# Reshaping a minibinder for the bS18 alanine N-acetyltransferase

Our target is [ribosomal protein bS18]-alanine N-acetyltransferase from Mycoplasmatota.

Target sequence: MIRKAIPNDIVHIVNLENKVFTQTLGETFLYDEFMLNPFSHYFVIEEHNQFIGYIGFRAFDENSEMMNFAIDPEHQHQGYGSKLLLFGLEHLNSLGVKTLVLEVRKSNKNAIEFYEKFGFIQSHIRKNYYEKEDAIVYIKEV

Starting binder: MSEERKEEVLEKLKERAAEYAEEGGKKLIALKFAVKDAIYYVRFGYIAVFFVRQLMEDADVDIDEFDEDDMEEFIDIVEKLVDKYEAEQ

Predicted structure:
Amino acid sequence: MIRKAIPNDIVHIVNLENKVFTQTLGETFLYDEFMLNPFSHYFVIEEHNQFIGYIGFRAFDENSEMMNFAIDPEHQHQGYGSKLLLFGLEHLNSLGVKTLVLEVRKSNKNAIEFYEKFGFIQSHIRKNYYEKEDAIVYIKEV
Amino acid sequence: MSEERKEEVLEKLKERAAEYAEEGGKKLIALKFAVKDAIYYVRFGYIAVFFVRQLMEDADVDIDEFDEDDMEEFIDIVEKLVDKYEAEQ
Repeated sequence: MIRKAIPNDIVHIVNLENKVFTQTLGETFLYDEFMLNPFSHYFVIEEHNQFIGYIGFRAFDENSEMMNFAIDPEHQHQGYGSKLLLFGLEHLNSLGVKTLVLEVRKSNKNAIEFYEKFGFIQSHIRKNYYEKEDAIVYIKEV
Repeated sequence: MSEERKEEVLEKLKERAAEYAEEGGKKLIALKFAVKDAIYYVRFGYIAVFFVRQLMEDADVDIDEFDEDDMEEFIDIVEKLVDKYEAEQ
């Protein structure tokens, strides 16, 4: 089941971020996104009331950016990430968005392969974007 | 960045921010989040700069060209524009 994220999801999102990311959005940022930012679009995927993962975007006019995307390690490789990404892309399309941009650590080979599989195209490199690691910028037409 | 390039970039950003502020509505809200994003950038290094980047495209400037002082000037300019146009509502 995929649904819009709500404030009660923040604790589950923060717990997941701490498992899988070295830099996290955090509770205060997420509260502002959910309660104050009308351009944010966050969704959760869950089964039997169990939190599995989330995806977050910001969209304005024809442009969008993926803020974060994670599936709980216990549920990876079961198609949840693909379902959540495809749902998010369809939602952005319904808003009139034409492009989606994301940044990924140069060392994150699994994410790179995943995004390229879904038609993201490498645009450029941002030097030292993640402190001491370069980021690859990917762009997808939505 | 040279002082001449810096002045050119900040003037272009000011012009774009003024256009957003005059239009109002969602554009004015986007400016408010641009200020918020820029403050997070200055305090915490980097979290999100989506709205700042939206304004920079017309200036042909990568956000990586801005140092902390440049970003502080951006904040000051746009805050004043937001305050001006909100007071006129």

Nothing here has been measured: the structures and all effects on binding are a model's predictions.

## Variant 1

We begin with two swaps in the binder, D37->L in helix 2 and D64->E in a loop, and the modelled interface deteriorates sharply. No reliable pose emerges. Leucine cannot keep the aspartate's salt bridge to target R58, probably a greater loss than anything at binder D64, which only grazes target R126. The starting design remains the template, our best so far.

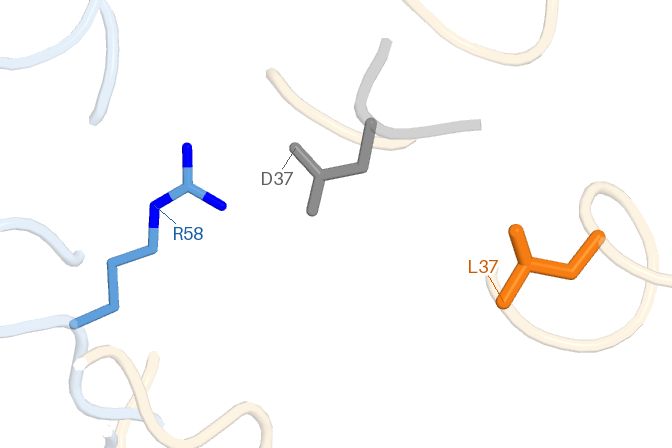
D37->L overlaid on the template's pose near target R58, with the old side chain gray, the new orange and the target blue. The close-ups each come from a single predicted structure, whose polar contacts are dashed; the discussion ignores those that don't recur across predictions.

## Variant 2

Next come F33->L in helix 2, Y46->F in the following loop and F51->V in helix 3. The modelled interface deteriorates, and the binder's placement becomes uncertain. The original rings rest, respectively, on target L36 and N37, on Y129, and on F39 and R58. Smaller side chains may leave gaps.

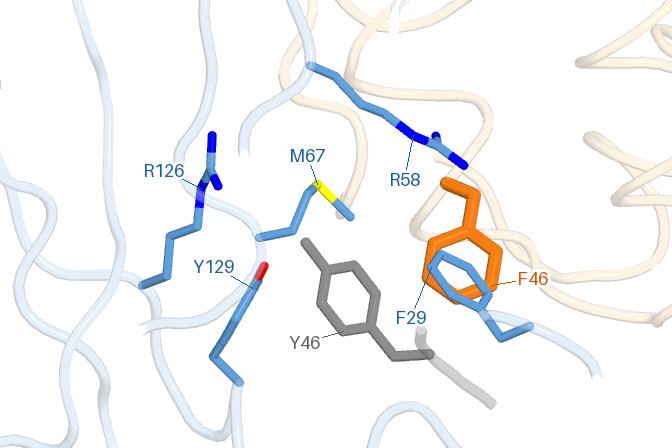
Y46->F overlaid on the template's pose, near target F29 and Y129.

## Variant 3

With E7->K in helix 1, I29->P in helix 2 and Y46->P, the modelled interface deteriorates severely. We get no trustworthy pose. Binder I29 normally covers target P38 and F39, and proline could disrupt its helix, though we cannot separate the three swaps.

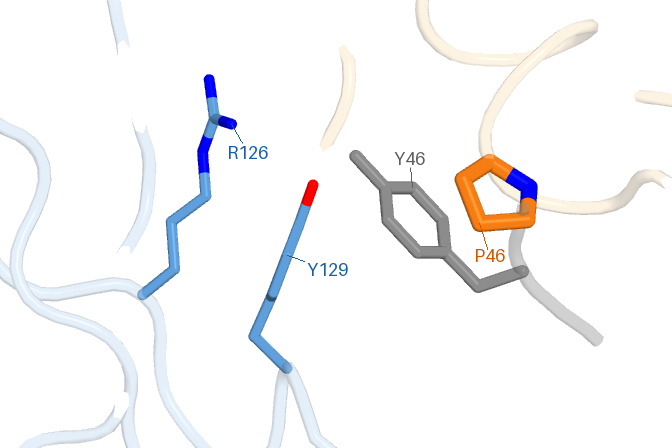
Y46->P superimposed on the template's pose, near target R126 and Y129.

## Variant 4

What about K26->Q in helix 2 and the loop swap I47->L? The modelled interface deteriorates greatly, leaving no dependable pose. In the template, K26 lies against target F39, and I47 against target F29. Those contacts don't explain why such modest swaps cost so much.

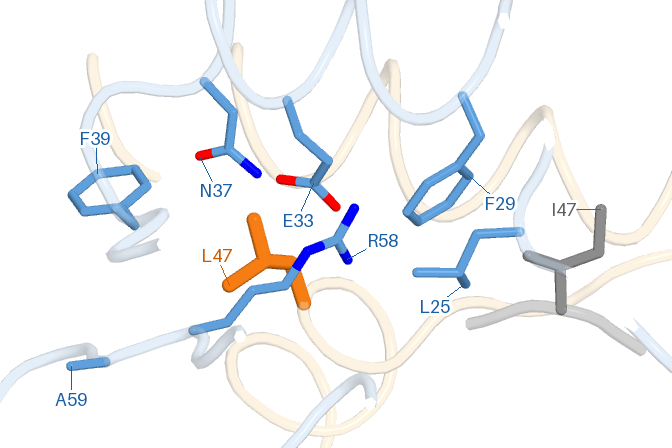
I47->L overlaid on the template's pose, near target L25, F29 and R58.

## Variant 5

Combine Y20->L in helix 1, K26->N and F50->H in helix 3, and the modelled interface deteriorates steeply. The binder finds no convincing position. Its Y20 only brushes target F60, but its F50 spreads across target R58 to F60 and N63 to E65. Histidine may be too small and polar there.

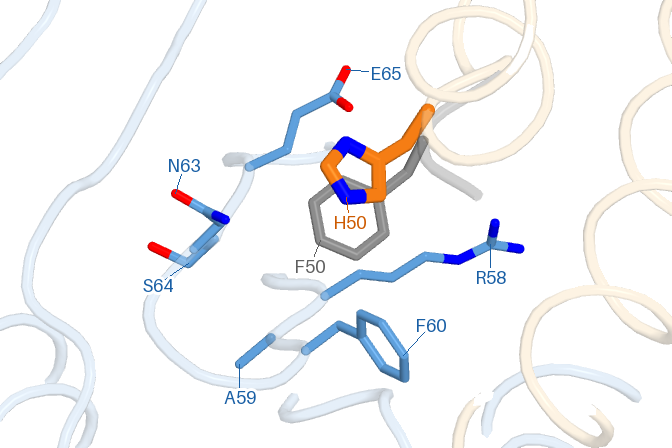
F50->H beside target R58, F60 and E65.

## Variant 6

Now take F33->M, F50->S and F51->I: the modelled interface deteriorates heavily, with no clear pose. Both helix 3 rings that lean on target R58 are gone, and serine in particular seems too small to replace that packing.

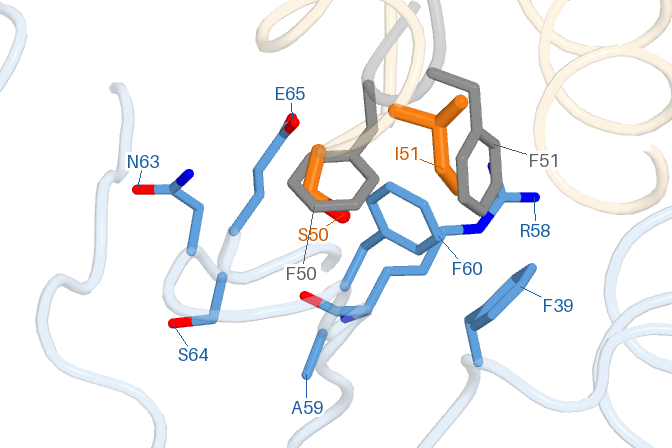
F50->S and F51->I near target F39, R58 and F60.

## Variant 7

Pairing F33->M with K36->M, both in helix 2, improves the modelled interface greatly. Binder M33 keeps the contacts with target L36 and N37, while binder M36 trades lysine's salt bridge to target D32 for packing against D32 and L36. Elsewhere, binder Y40 gains a hydrogen bond to target D32, and binder R53 loses its salt bridges to target E65 and E103. Flexible methionines may let the helix settle more comfortably. This becomes the template.

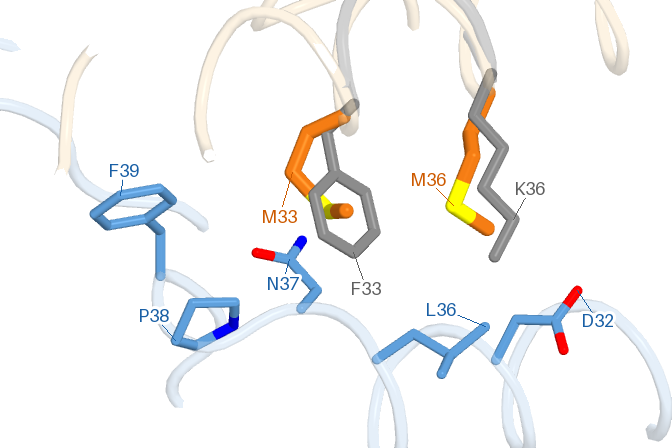
F33->M and K36->M beside target D32, L36 and N37.

## Variant 8

After F50->S and F51->Y, the modelled interface deteriorates drastically, and no pose is credible. Serine again removes the broad ring lying on the target's strands, while tyrosine's hydroxyl might crowd target N37, F39 or R58.

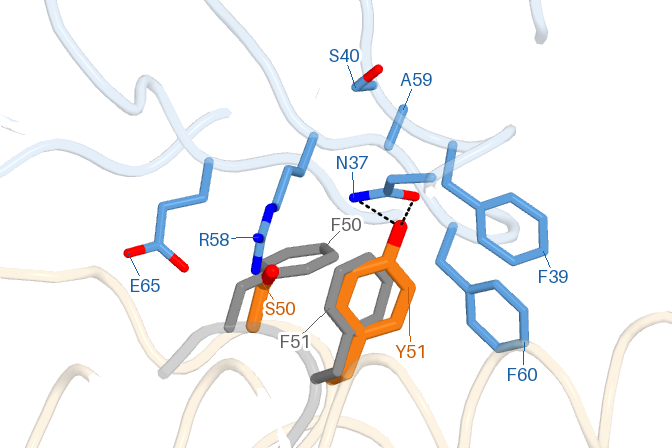
F50->S and F51->Y near target N37, F39, R58 and F60.

## Variant 9

Here we have M33->W and I47->R, and the modelled interface deteriorates markedly. Without a reliable pose, we can only infer why. Tryptophan may be too bulky against target L36 and N37, and arginine brings charge where the template's I47 now nestles against target Y129 and Y130.

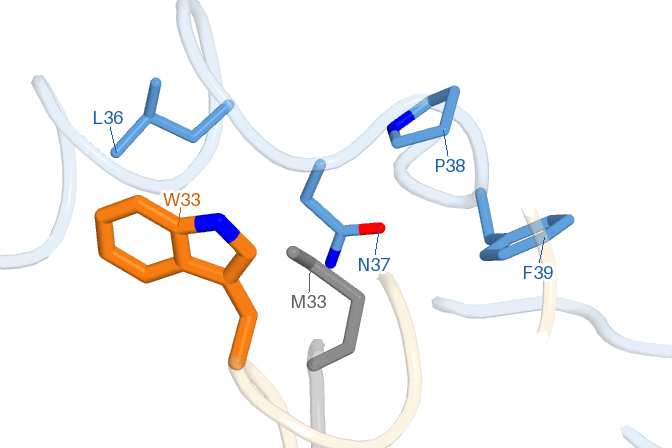
M33->W overlaid on the template's pose, near target L36 and N37.

## Variant 10

D37->R with F50->V brings a large deterioration in the modelled interface. The placement is unresolved, but both swaps are plausible culprits: arginine puts a like charge opposite target R58, and valine offers much less packing surface than phenylalanine.

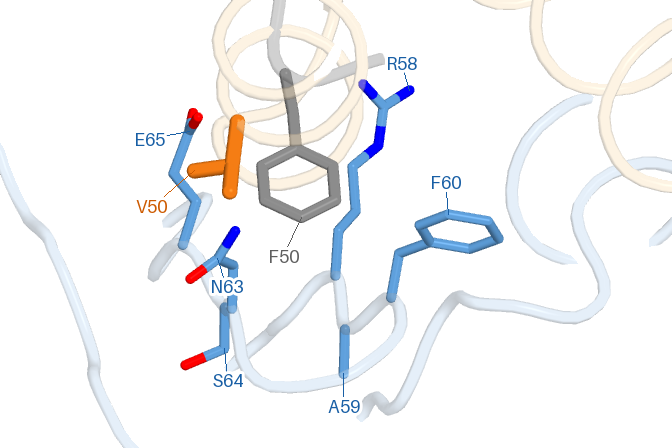
F50->V superimposed on the template's pose, near target R58, F60 and E65.

## Variant 11

Make M33->F and Y40->F in helix 2, and the modelled interface deteriorates sharply. Lacking the hydroxyl, binder F40 loses the hydrogen bond to target D32, and it leaves target F29 too. Binder F33 still packs, and binder R53 regains its salt bridges, without rescuing the variant. The hydroxyl looks valuable, although the loss of methionine may share the blame.

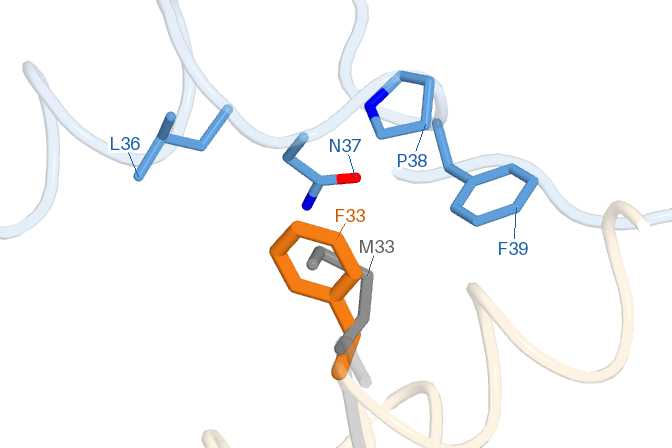
M33->F beside target L36, N37 and P38.

## Variant 12

With Y46->P, F51->H and the helix 3 swap M56->A, the modelled interface improves. Binder H51 keeps a ring against target F39 and R58 and adds a hydrogen bond to target N37. Binder Y40 also gains one, to the backbone of target T28. These may outweigh the loss of binder Y46's contacts with target L25 and F29; binder position 56 makes no lasting contact either way. All three swaps enter the template.

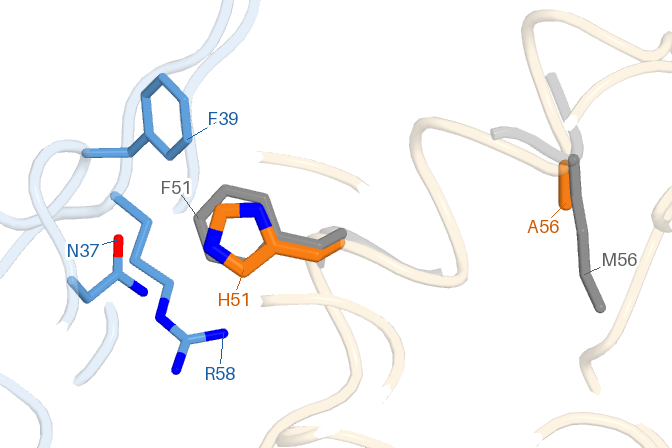
F51->H and M56->A, with target N37, F39 and R58.

## Variant 13

Along helix 2 we now have K27->Y, A30->M and M36->K. The modelled interface deteriorates. Binder M30 still covers target F39 and F60, and binder K36 restores the salt bridge to target D32. But tyrosine only skims target F60, where the lysine lay snugly, which may contribute.

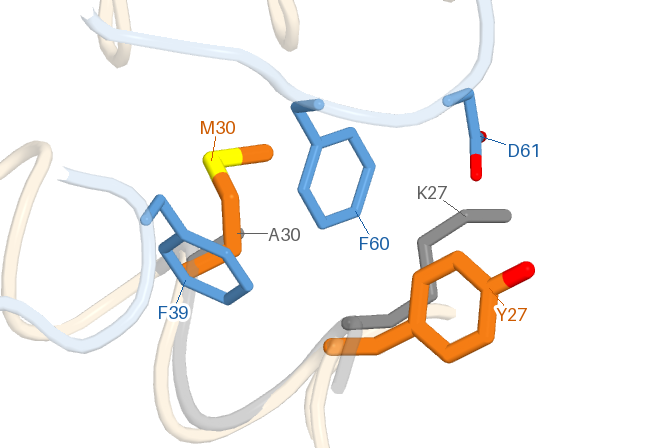
A30->M and K27->Y near target F39, F60 and D61.

## Variant 14

E7->K and M36->K leave the modelled interface essentially unchanged. Binder position 7 has no stable contact. Binder K36 pairs with target D32 but gives up methionine's packing on target L36, apparently an even trade. This hints that F33->M mattered more in variant 7. The template stays.

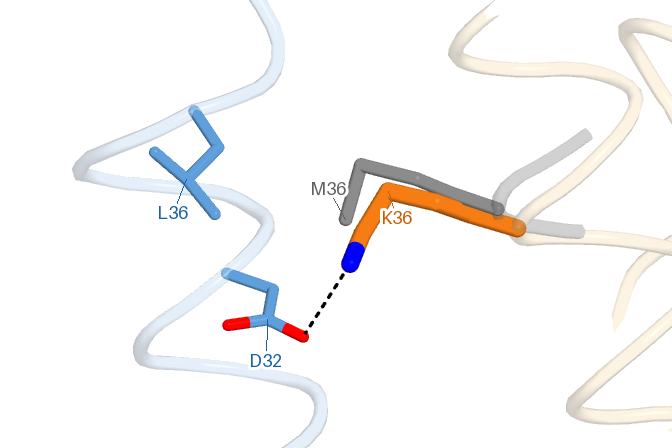
M36->K beside target D32 and L36.

## Variant 15

Take E7->K and M36->K again, add K27->Y, and the modelled interface deteriorates. Comparison with variant 14 isolates the tyrosine as the cause. It still touches target F60, so the cost may be indirect: binder M33 loses target F39, and binder I47 loses target F29, even as binder Y20 gains contacts.

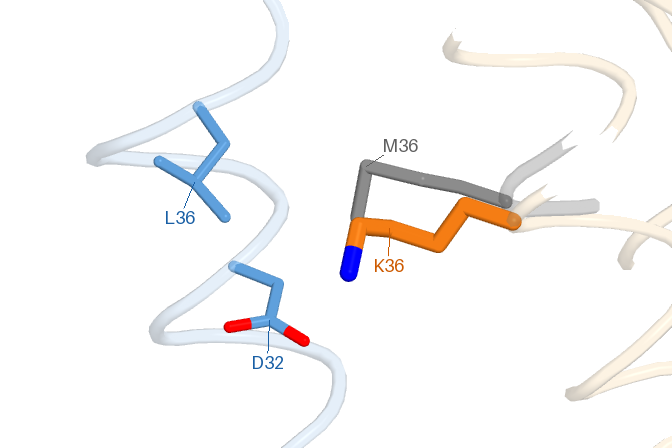
M36->K with target D32 and L36.

## Variant 16

Under K27->M, A30->M and Y40->H, the modelled interface deteriorates. Both methionines retain their positions' contacts, though binder K26 slips off target F39. Histidine keeps the hydrogen bond to target D32 but misses the backbone of target T28, perhaps because it is shorter than tyrosine.

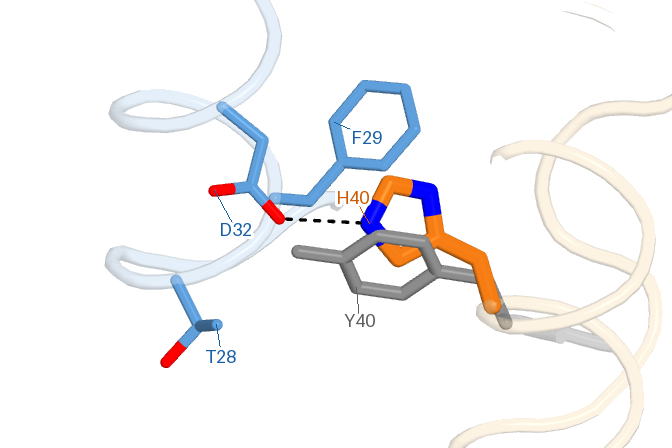
Y40->H near target T28, F29 and D32.

## Variant 17

When A30->M comes with E68->K in helix 4, the modelled interface holds about level. Methionine meets target F39 and F60 just as alanine does, and binder position 68 has no persistent contact. So the larger side chain seems tolerated, but we keep the template.

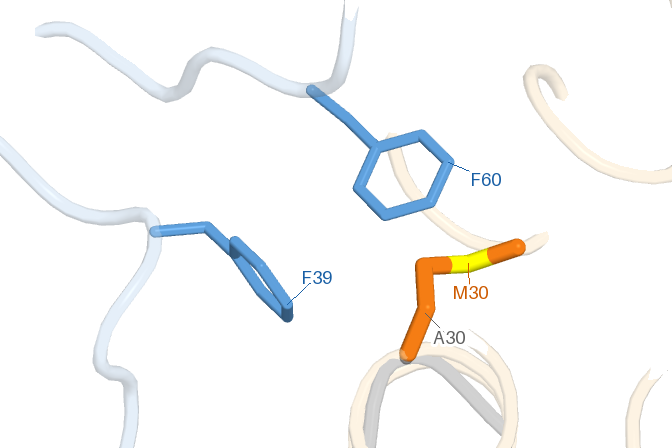
A30->M beside target F39 and F60.

## Variant 18

Pair A30->M with the loop swap A48->G, and the modelled interface deteriorates. Glycine exchanges packing on target F29 for a backbone hydrogen bond to target R58, while binder H51 loses target N37 and F39. Given variant 17, we suspect the glycine, which may loosen the loop.

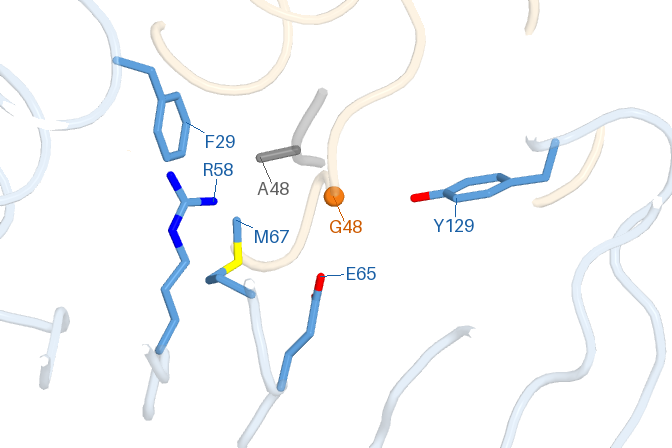
A48->G near target F29, R58 and M67.

## What this target wants

The best design is variant 12, carrying F33->M, K36->M, Y46->P, F51->H and M56->A. Its modelled interface is confidently predicted and greatly improved over the start.

Final binder: MSEERKEEVLEKLKERAAEYAEEGGKKLIALKMAVMDAIYYVRFGPIAVFHVRQLAEDADVDIDEFDEDDMEEFIDIVEKLVDKYEAEQ

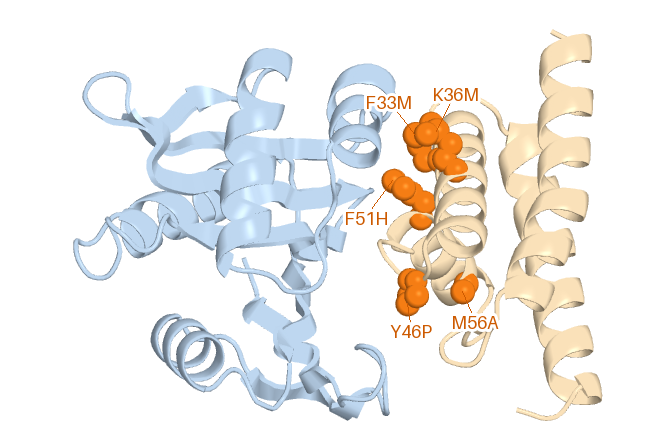
The final complex, with the target pale blue, the binder pale orange and side chains that differ from the start as orange spheres.

So what do the predictions favor? On the binder, they favor a broad hydrophobic ring at 50 against the target's strands, an acid at 37 facing target R58, and tyrosine at 40 reaching target D32 and T28. They also favor flexible methionine at 33 over target L36 and N37, and a hydrogen-bonding ring at 51 beside target N37 and F39. Binder position 36 accepts methionine or lysine, and 30 accepts alanine or methionine.

They argue for keeping binder K26, K27 and I29 around target F39 and F60, and binder I47 and A48 on target F29. Avoid tyrosine at binder position 27, and be wary of shrinking 50, putting proline in helix 2 or placing glycine at 48. Because the swaps came in groups, most of these preferences remain inferences.